# Nanobody substitutions against an endonuclease domain-containing protein

The target was an endonuclease domain-containing protein from *Candidatus* Binatus sp., possibly a single domain of it: MPSSESSHETARKLRRQQTAAEQILWRHLRGRRICNAKFRRQFPIGPYFTDFCSIERRVIVELDGSQHADHSGDDEVRTSYLISRGYLVLRFWNDQVLKSADAVLAGIEKVLSLDSSES

The starting nanobody, numbered sequentially along its chain, was: QVQLQESGGGLVQAGESLRLSCAASGGFSSLKQMGWFRQAPGKEREFVASIASFRNIDYAMDFVKGRFTISRDNSKNTLYLQMNSLKPEDTAVYYCAAHKSRTLYFNDRDYDYWGQGTQVTVSS

Here is the predicted structure of the unmutated complex.
């Protein structure tokens, strides 16, 4: 038996969870549904791709996988760059979206509501 | 070194309110996001609420749909959690936590400073 079959199934499950979380969030962010904010998916800022980005609101929403990725140094460099471009960055775990989508969306809405009074 | 200490937990009846406090020492002004997590018996620790500073504006957020209000008093180096309309499912140990990053984190592994926790028990 190939040595990677259990690992292969685990990777497929994790990707389905990530895709499902992204779809749930996008369903509610698209079409200016939350605070009339325009979000774009997989939007590039400099050398980085962001999961969801509202350019005019300067808000980025990132979904983080449950894998034990070693991102500590690279994540901080990426985050510092996005913040230097004026973006407020929110990061959620995929399982938070899957388990408590309403709470995640309420958090995003709260941030957007506070920002909308600044222009 | 930043140190956090929670207080204000206790036993209350469902529907009642309770205010938690978190006193910070050793660098309160350097903390960019402070928040509350809770852990019920047999469950993983979960995010409850946070307040964060970005461009000199405080952003307050909660995951309990407006039943909890988070605030901070910089003159007292204290974070507060006002918990209203308490339900038995709010029963947990509540932890104060903080970090110095300007990213808004909602996962406990991203928080650097933790208190020892205060028990909140809501009876029916």
């Amino acid at each position: 038996m190939p040595s990677s079959e259990s690992s292969h199934e685990t990777a497929r499950k994790l990707r389905r969870q990530q895709t499902a979380a992204e779809q749930i969030l996008w369903r509610h962010l698209r079409g200016r549904r939350i605070c009339n904010a325009k979000f774009r998916r997989q939007f590039p800022i400099g050398p980085y791709f962001t999961d969801f980005c509202s350019i005019e609101r300067r808000v980025i929403v990132e979904l983080d996988g449950s894998q034990h990725a070693d991102h500590s140094g690279d994540d901080e460099v990426r985050t510092s760059y996005l913040i230097s471009r004026g973006y407020l960055v929110l990061r959620f775990w995929n399982d938070q979206v899957l388990k408590s989508a309403d709470a995640v969306l309420a958090g995003i809405e709260k941030v957007l509501s506070l920002d909308s009074s600044e222009s | 070194q930043v140190q956090l200490q929670e207080s204000g937990g206790g036993l209350v009846q469902a529907g009642e309110s309770l205010r938690l406090s978190c006193a910070a020492s050793g660098g309160f002004s350097s903390l960019k996001q402070m928040g509350w997590f809770r852990q019920a018996p047999g469950k993983e620790r979960e995010f409850v609420a946070s307040i964060a500073s970005f461009r000199n504006i405080d952003y307050a957020m909660d995951f309990v749909k407006g039943r909890f209000t988070i605030s901070r008093d910089n003159s007292k180096n204290t974070l507060y959690l006002q918990m209203n309309s308490l339900k038995p499912e709010d029963t947990a140990v509540y932890y104060c936590a903080a970090h110095k990053s300007r990213t808004l984190y909602f996962n406990d592994r991203d928080y650097d400073y933790w208190g020892q926790g205060t028990q909140v028990t809501v009876s029916s």

All structures and changes in binding described here came from calculation, not experiment.

## 1. N107D

The binder's N107, in CDR3, rested against the target's W93. With aspartate there, predicted affinity increased, and this mutant became the running best. D107 kept W93 and also reached the target's Q96. Elsewhere, binder S101 gained a hydrogen bond to target E76, while binder F106 lost a backbone hydrogen bond to Q96. Aspartate is nearly the shape of asparagine, so the benefit may have come from a small resettling of the loop.

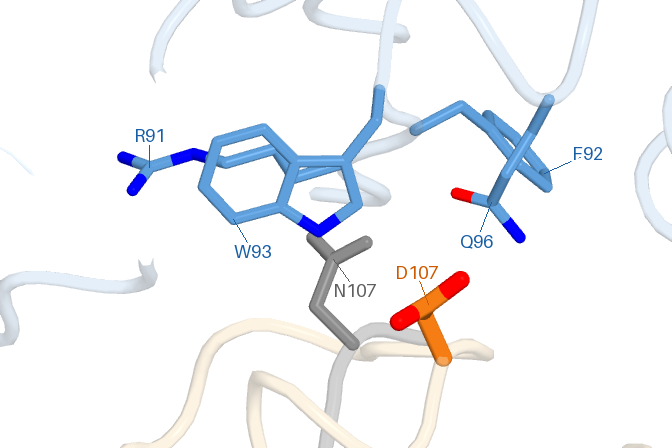
N107D near target W93 and Q96, with the old side chain gray, the new one orange and target residues blue. In every panel, a dashed line is a polar contact in that particular model; the text counts only contacts that most of the models share.

## 2. D110M

D110, in the binder's CDR3, lay against target W93 and hydrogen-bonded to it. The methionine mutant scored far below the running best. M110 still touched W93 but made no hydrogen bond, and binder F106 lost target L90 while gaining G107. Giving up a polar interaction with nothing to replace it was probably costly.

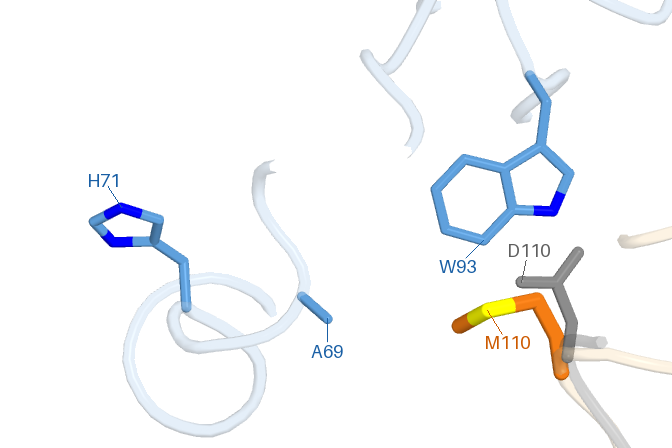
D110M beside target A69, H71 and W93.

## 3. L104F

The binder's L104, in CDR3, touched target L88 and L90, and its backbone hydrogen-bonded to the backbone of V89 and R91 on the same strand. Phenylalanine left predicted affinity about the same and was not kept. F104 preserved all these contacts, although binder D62 lost a salt bridge to target K110. This greasy patch apparently accepted a larger hydrophobic group without rewarding it.

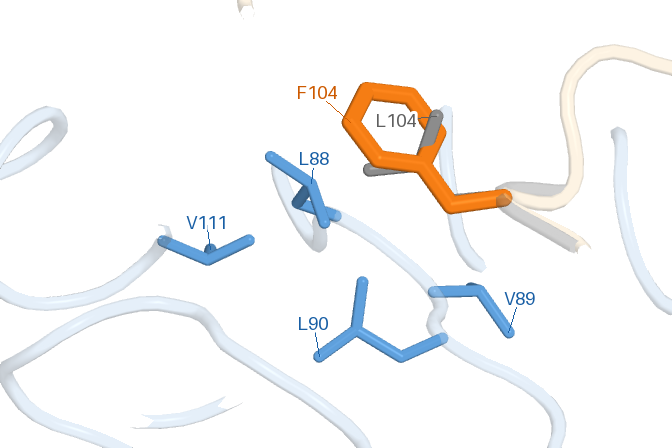
L104F beside target L88, V89, L90 and V111.

## 4. D110Y and D112Y

Tyrosine replaced both the binder's D110, the hydrogen-bond partner of target W93, and D112, which only grazed target H71. The pair was computed to be unfavorable. Y110 lay against target R91 and W93 and hydrogen-bonded to D64, while Y112 merely brushed D70. The salt bridge from binder D62 to target K110 gave way to a backbone hydrogen bond. Neither substitution could be blamed individually.

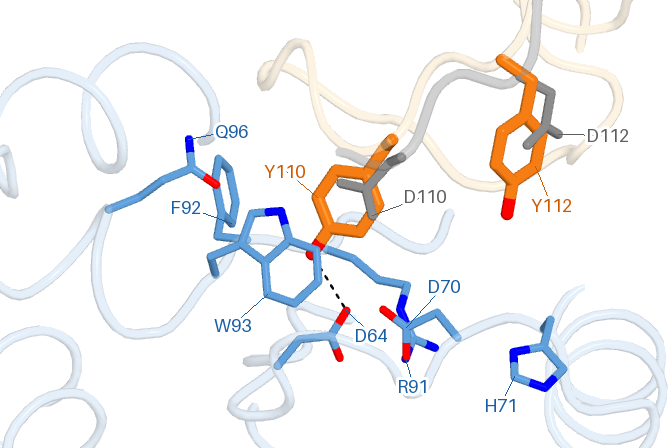
D110Y and D112Y among target D64, D70, H71, R91 and W93.

## 5. S101D and F106Y

In the binder's CDR3, S101 hydrogen-bonded to target E76, and F106 sat against target L90 and F92. Changing them to aspartate and tyrosine was strongly disfavored by the calculation. No reliable binding arrangement emerged. A carboxylate might have repelled E76, and a hydroxyl might have suited the hydrophobic patch poorly, but this mutant could not separate those possibilities.

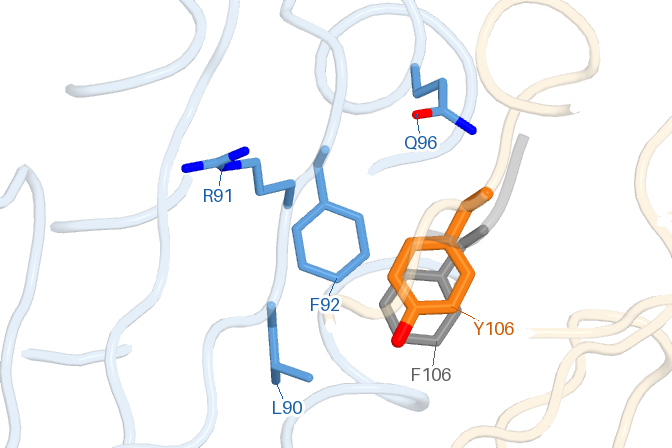
F106Y beside target L90, R91, F92 and Q96.

## 6. N56I and D110Y

The binder's N56, in CDR2, had no consistent target contact. It became isoleucine, while D110, bonded to target W93, again became tyrosine. The mutant scored level with the running best and was not adopted. I56 likewise found no lasting partner, whereas Y110 hydrogen-bonded to target D64 and lay against R91, F92 and W93. Tyrosine may have made up for the lost bond in a way methionine could not, although a contribution from N56I could not be excluded.

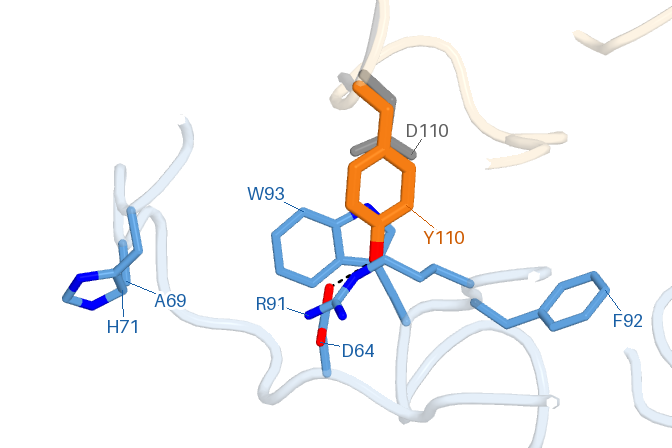
D110Y among target D64, R91, F92 and W93.

## 7. T103S and Y105L

The binder's T103 hydrogen-bonded to target T79 and touched V89 and R91, while Y105 rested on target H71 and R91. Shrinking these CDR3 residues to serine and leucine sharply decreased predicted affinity. S103 retained only V89, and L105 only R91. The smaller side chains probably covered the strand and its surroundings less well, though their separate effects were unknown.

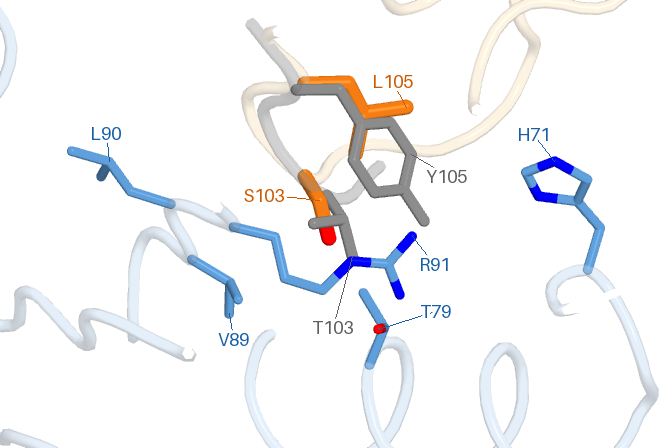
T103S and Y105L near target H71, T79, V89 and R91.

## 8. R102G

R102, in the binder's CDR3, hydrogen-bonded to target S80 and leaned on the helical residue I83. The glycine mutant was inferior by the score. G102 made only glancing contact with target T79, I83 and V89, and the bond from binder S101 to target E76 disappeared. Removing the side chain probably loosened the loop's hold on this helix.

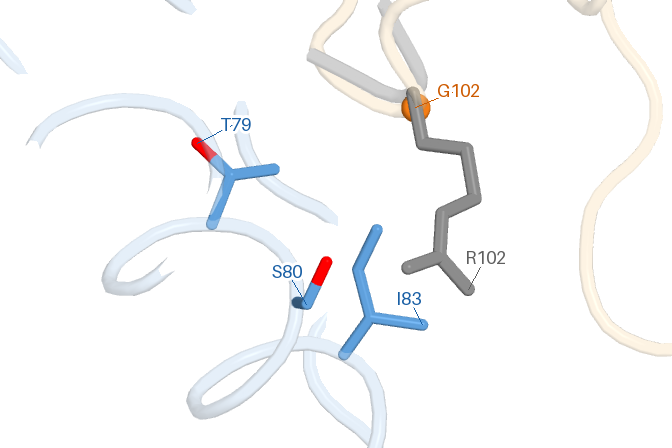
R102G beside target T79, S80 and I83.

## 9. S101Y

The binder's S101, hydrogen-bonded to target E76, was changed alone to tyrosine. This mutant scored far below the running best. The calculation could not place it on the target with confidence. Both residues carry a hydroxyl, but tyrosine holds it much farther from the backbone, which suggested that this site needed a short side chain.

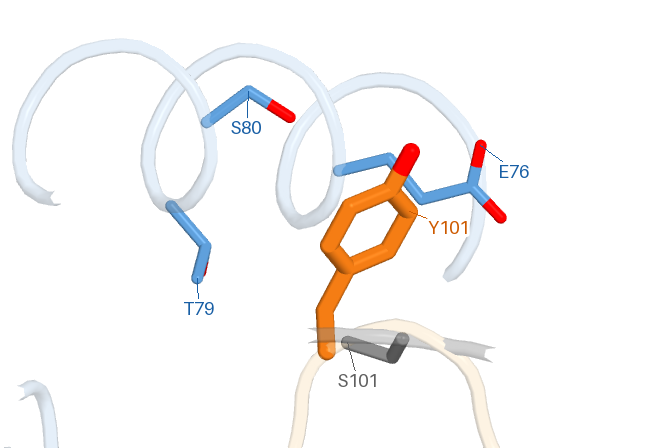
S101Y near target E76, T79 and S80.

## 10. D110I

Isoleucine took the place of the binder's D110 and its hydrogen bond to target W93. The substitution was computed to be highly unfavorable. No dependable model of the complex resulted. Like methionine, isoleucine has no polar group to offer W93 or an alternative partner, which may explain their similar fate.

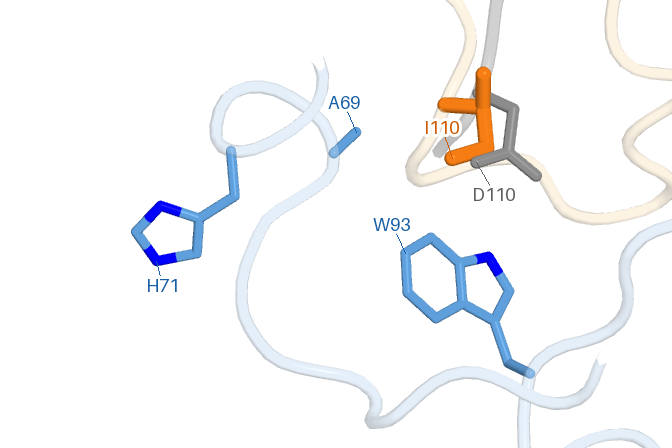
D110I near target A69, H71 and W93.

## 11. R102W

The binder's R102, which engaged target S80 and I83, became tryptophan. Predicted affinity decreased steeply. W102 still touched I83, but the hydrogen bond to S80 was gone, as was that between binder S101 and target E76. Glycine had lost the same bonds, so arginine's flexible reach and polar tip probably mattered more than bulk.

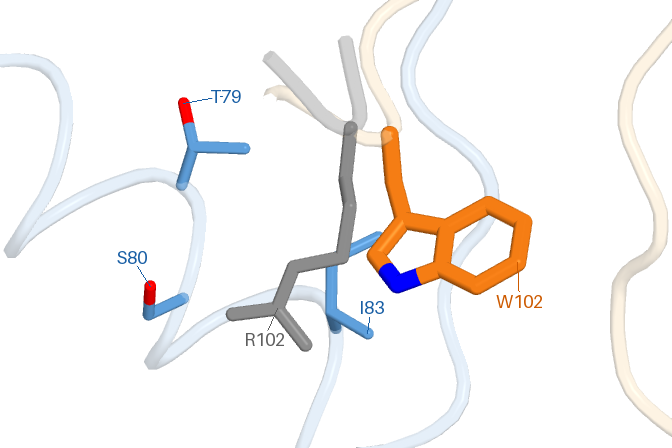
R102W beside target T79, S80 and I83.

## 12. F106Y

This time the binder's F106, nestled against target L90 and F92, became tyrosine with no other change. The mutant was far inferior by the score. Y106 kept F92 and gained a backbone hydrogen bond to target Q96, but lost L90. The added hydroxyl likely displaced the ring from a nonpolar site. This substitution alone could therefore have accounted for much of the decline in mutant 5.

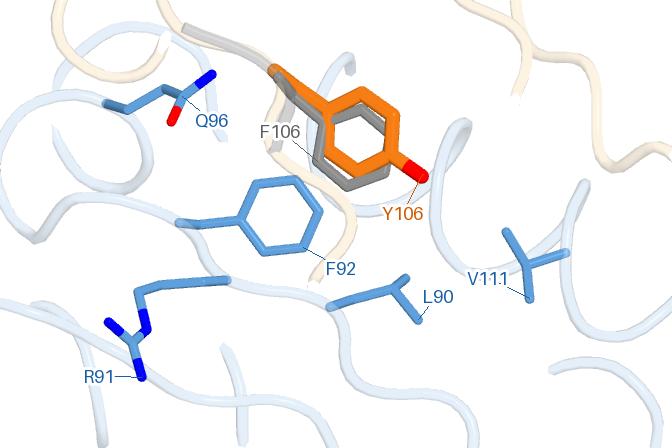
F106Y among target L90, F92, Q96 and V111.

## 13. L104N

The binder's L104, which covered target L88 and L90 and paired its backbone with V89 and R91, became asparagine. The calculation heavily disfavored this mutant. Its position on the target was left uncertain. Asparagine could in principle make the same backbone bonds, so, given that phenylalanine was tolerated, the likely problem was a polar amide facing the target's leucines.

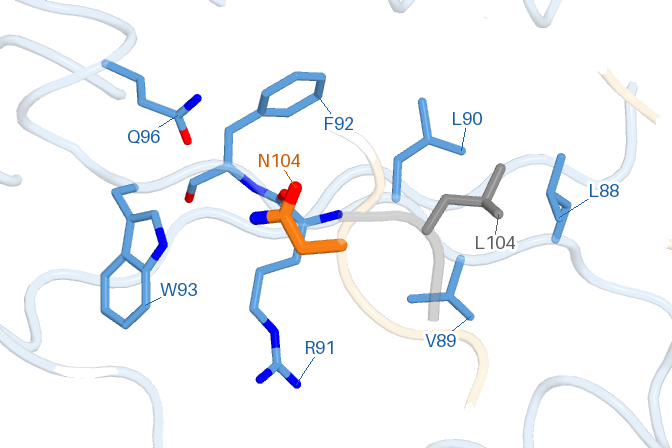
L104N laid onto the earlier design's pose, beside target L88, V89, L90 and R91.

## 14. R55Y and T103L

The binder's R55, in CDR2, touched target G86, while T103 hydrogen-bonded to target T79 and contacted V89 and R91. With tyrosine and leucine in their places, the mutant scored well below the running best. Y55 reached target I83 and L88, and L103 kept threonine's neighbors without the hydrogen bond. Binder F54, M61 and F63 lost target Y87, V111 and G107, respectively. Either bulky side chain may have nudged the binder out of position.

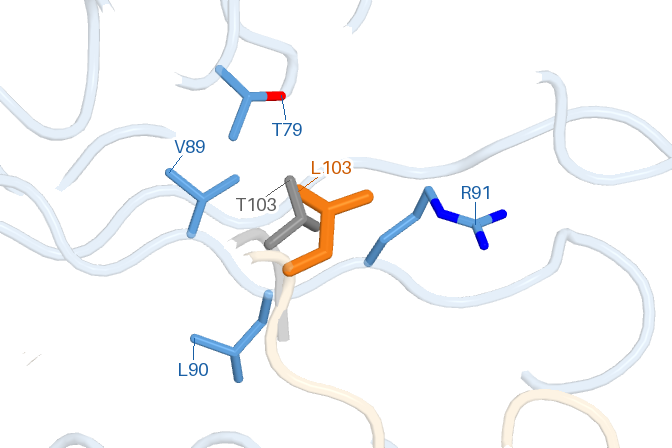
T103L beside target T79, V89, L90 and R91.

## 15. D110K

Lysine reversed the charge of the binder's D110, the partner of target W93. Predicted affinity decreased greatly. No trustworthy bound structure was obtained. Lysine may have been unable to reproduce either aspartate's hydrogen bond or tyrosine's ring contacts, and its positive charge could have been unwelcome near target R91.

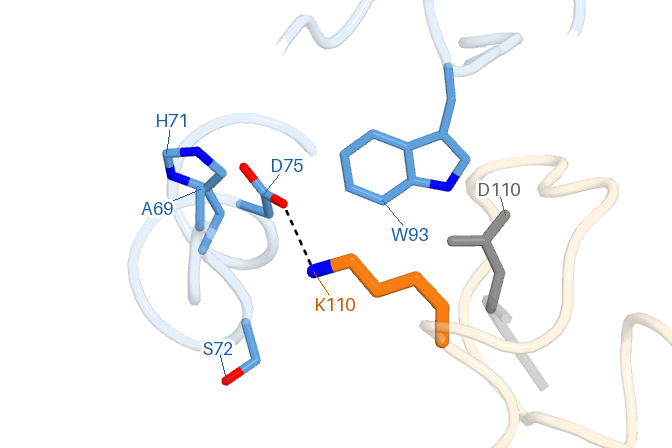
D110K near target H71, D75 and W93.

## 16. I57V and S101L

The binder's I57, in CDR2, had no persistent target contact in the running best, whereas S101 hydrogen-bonded to target E76. Substituting valine and leucine was computed to be very unfavorable. The complex could not be modelled reliably. Leucine was the likelier cause, since every mutant with a larger residue at 101 had behaved this way, but I57V was never tested alone.

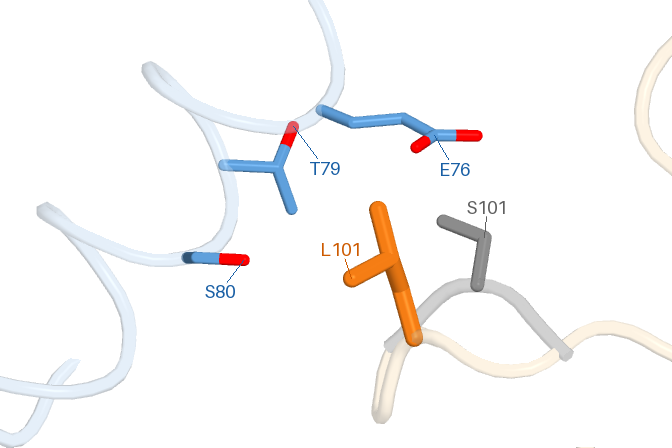
S101L near target E76, T79 and S80.

## 17. Y59F

Y59, in the binder's CDR2, lay against target L88, V111 and L114. Phenylalanine was favored by the calculation, and this mutant, which retained N107D, became the running best. F59 sat instead against G107 and K110 on the target's helix. Binder I57 picked up L114 and R55 picked up L88, while F54 lost I83 and Y87. Removing the hydroxyl may have let the ring settle over the flat surface at the glycine, repositioning CDR2.

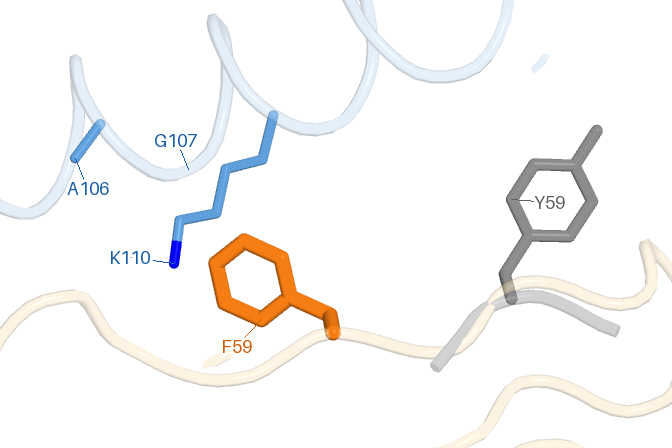
Y59F near target A106, G107 and K110, with the old binder laid onto the new pose.

## 18. R55V and T103V

The binder's R55 now touched target L88 and hydrogen-bonded to the backbone of Y87, while T103 touched V89 and hydrogen-bonded to T79. With valine at both positions, the mutant scored above the running best and replaced it. V55 only skimmed L88, and V103 lay against T79 and V89. Binder I57 and D58 gained contact with target K110, the latter through a backbone hydrogen bond.

Valine keeps threonine's branched shape, unlike serine or leucine, so fit may have mattered more at 103 than the hydroxyl. The smaller residue at 55 might also have freed CDR2 to shift, and neither substitution could claim the gain alone.

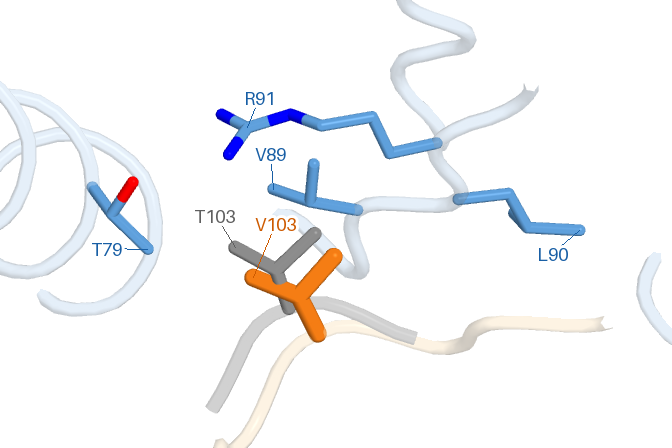
T103V beside target T79, V89, L90 and R91.

## What the predictions favor

The best design carried R55V, Y59F, T103V and N107D and scored far above the starting nanobody, with a confidently predicted interface.

Its sequence was: QVQLQESGGGLVQAGESLRLSCAASGGFSSLKQMGWFRQAPGKEREFVASIASFVNIDFAMDFVKGRFTISRDNSKNTLYLQMNSLKPEDTAVYYCAAHKSRVLYFDDRDYDYWGQGTQVTVSS

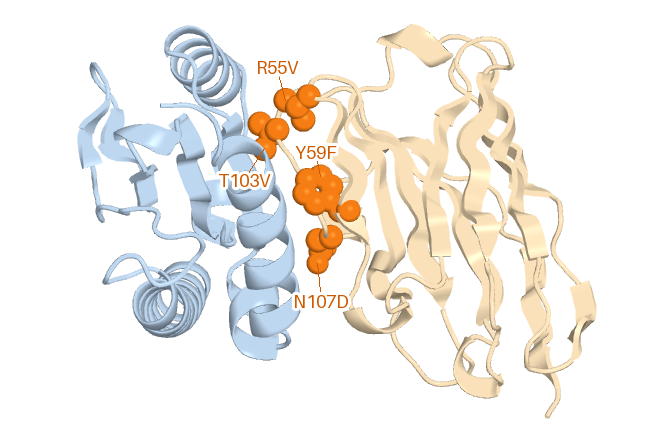
The final complex, with the target pale blue, the binder pale orange and side chains that differ from the start as orange spheres.

The predictions favored a CDR3 laid along the target strand from L88 to W93. Binder position 104 paired its backbone with V89 and R91 and needed a hydrophobic side chain, leucine or phenylalanine, over L88 and L90. Position 106 preferred phenylalanine against target F92. Compact, branched valine at 103 and aromatic tyrosine at 105 accompanied the best result, though neither was tested in isolation.

Around that core, the calculation preferred serine at binder position 101, arginine at 102 against the target's I83 helix, and aspartate at 107 and 110 beside W93. Tyrosine at 110 appeared tolerable in one pairing. In CDR2, phenylalanine at 59 suited the target helix bearing G107, K110 and V111.

The predictions argued against enlarging binder residue 101, putting glycine or tryptophan at 102, adding polar groups at 104 or 106, and using methionine, isoleucine or lysine at 110.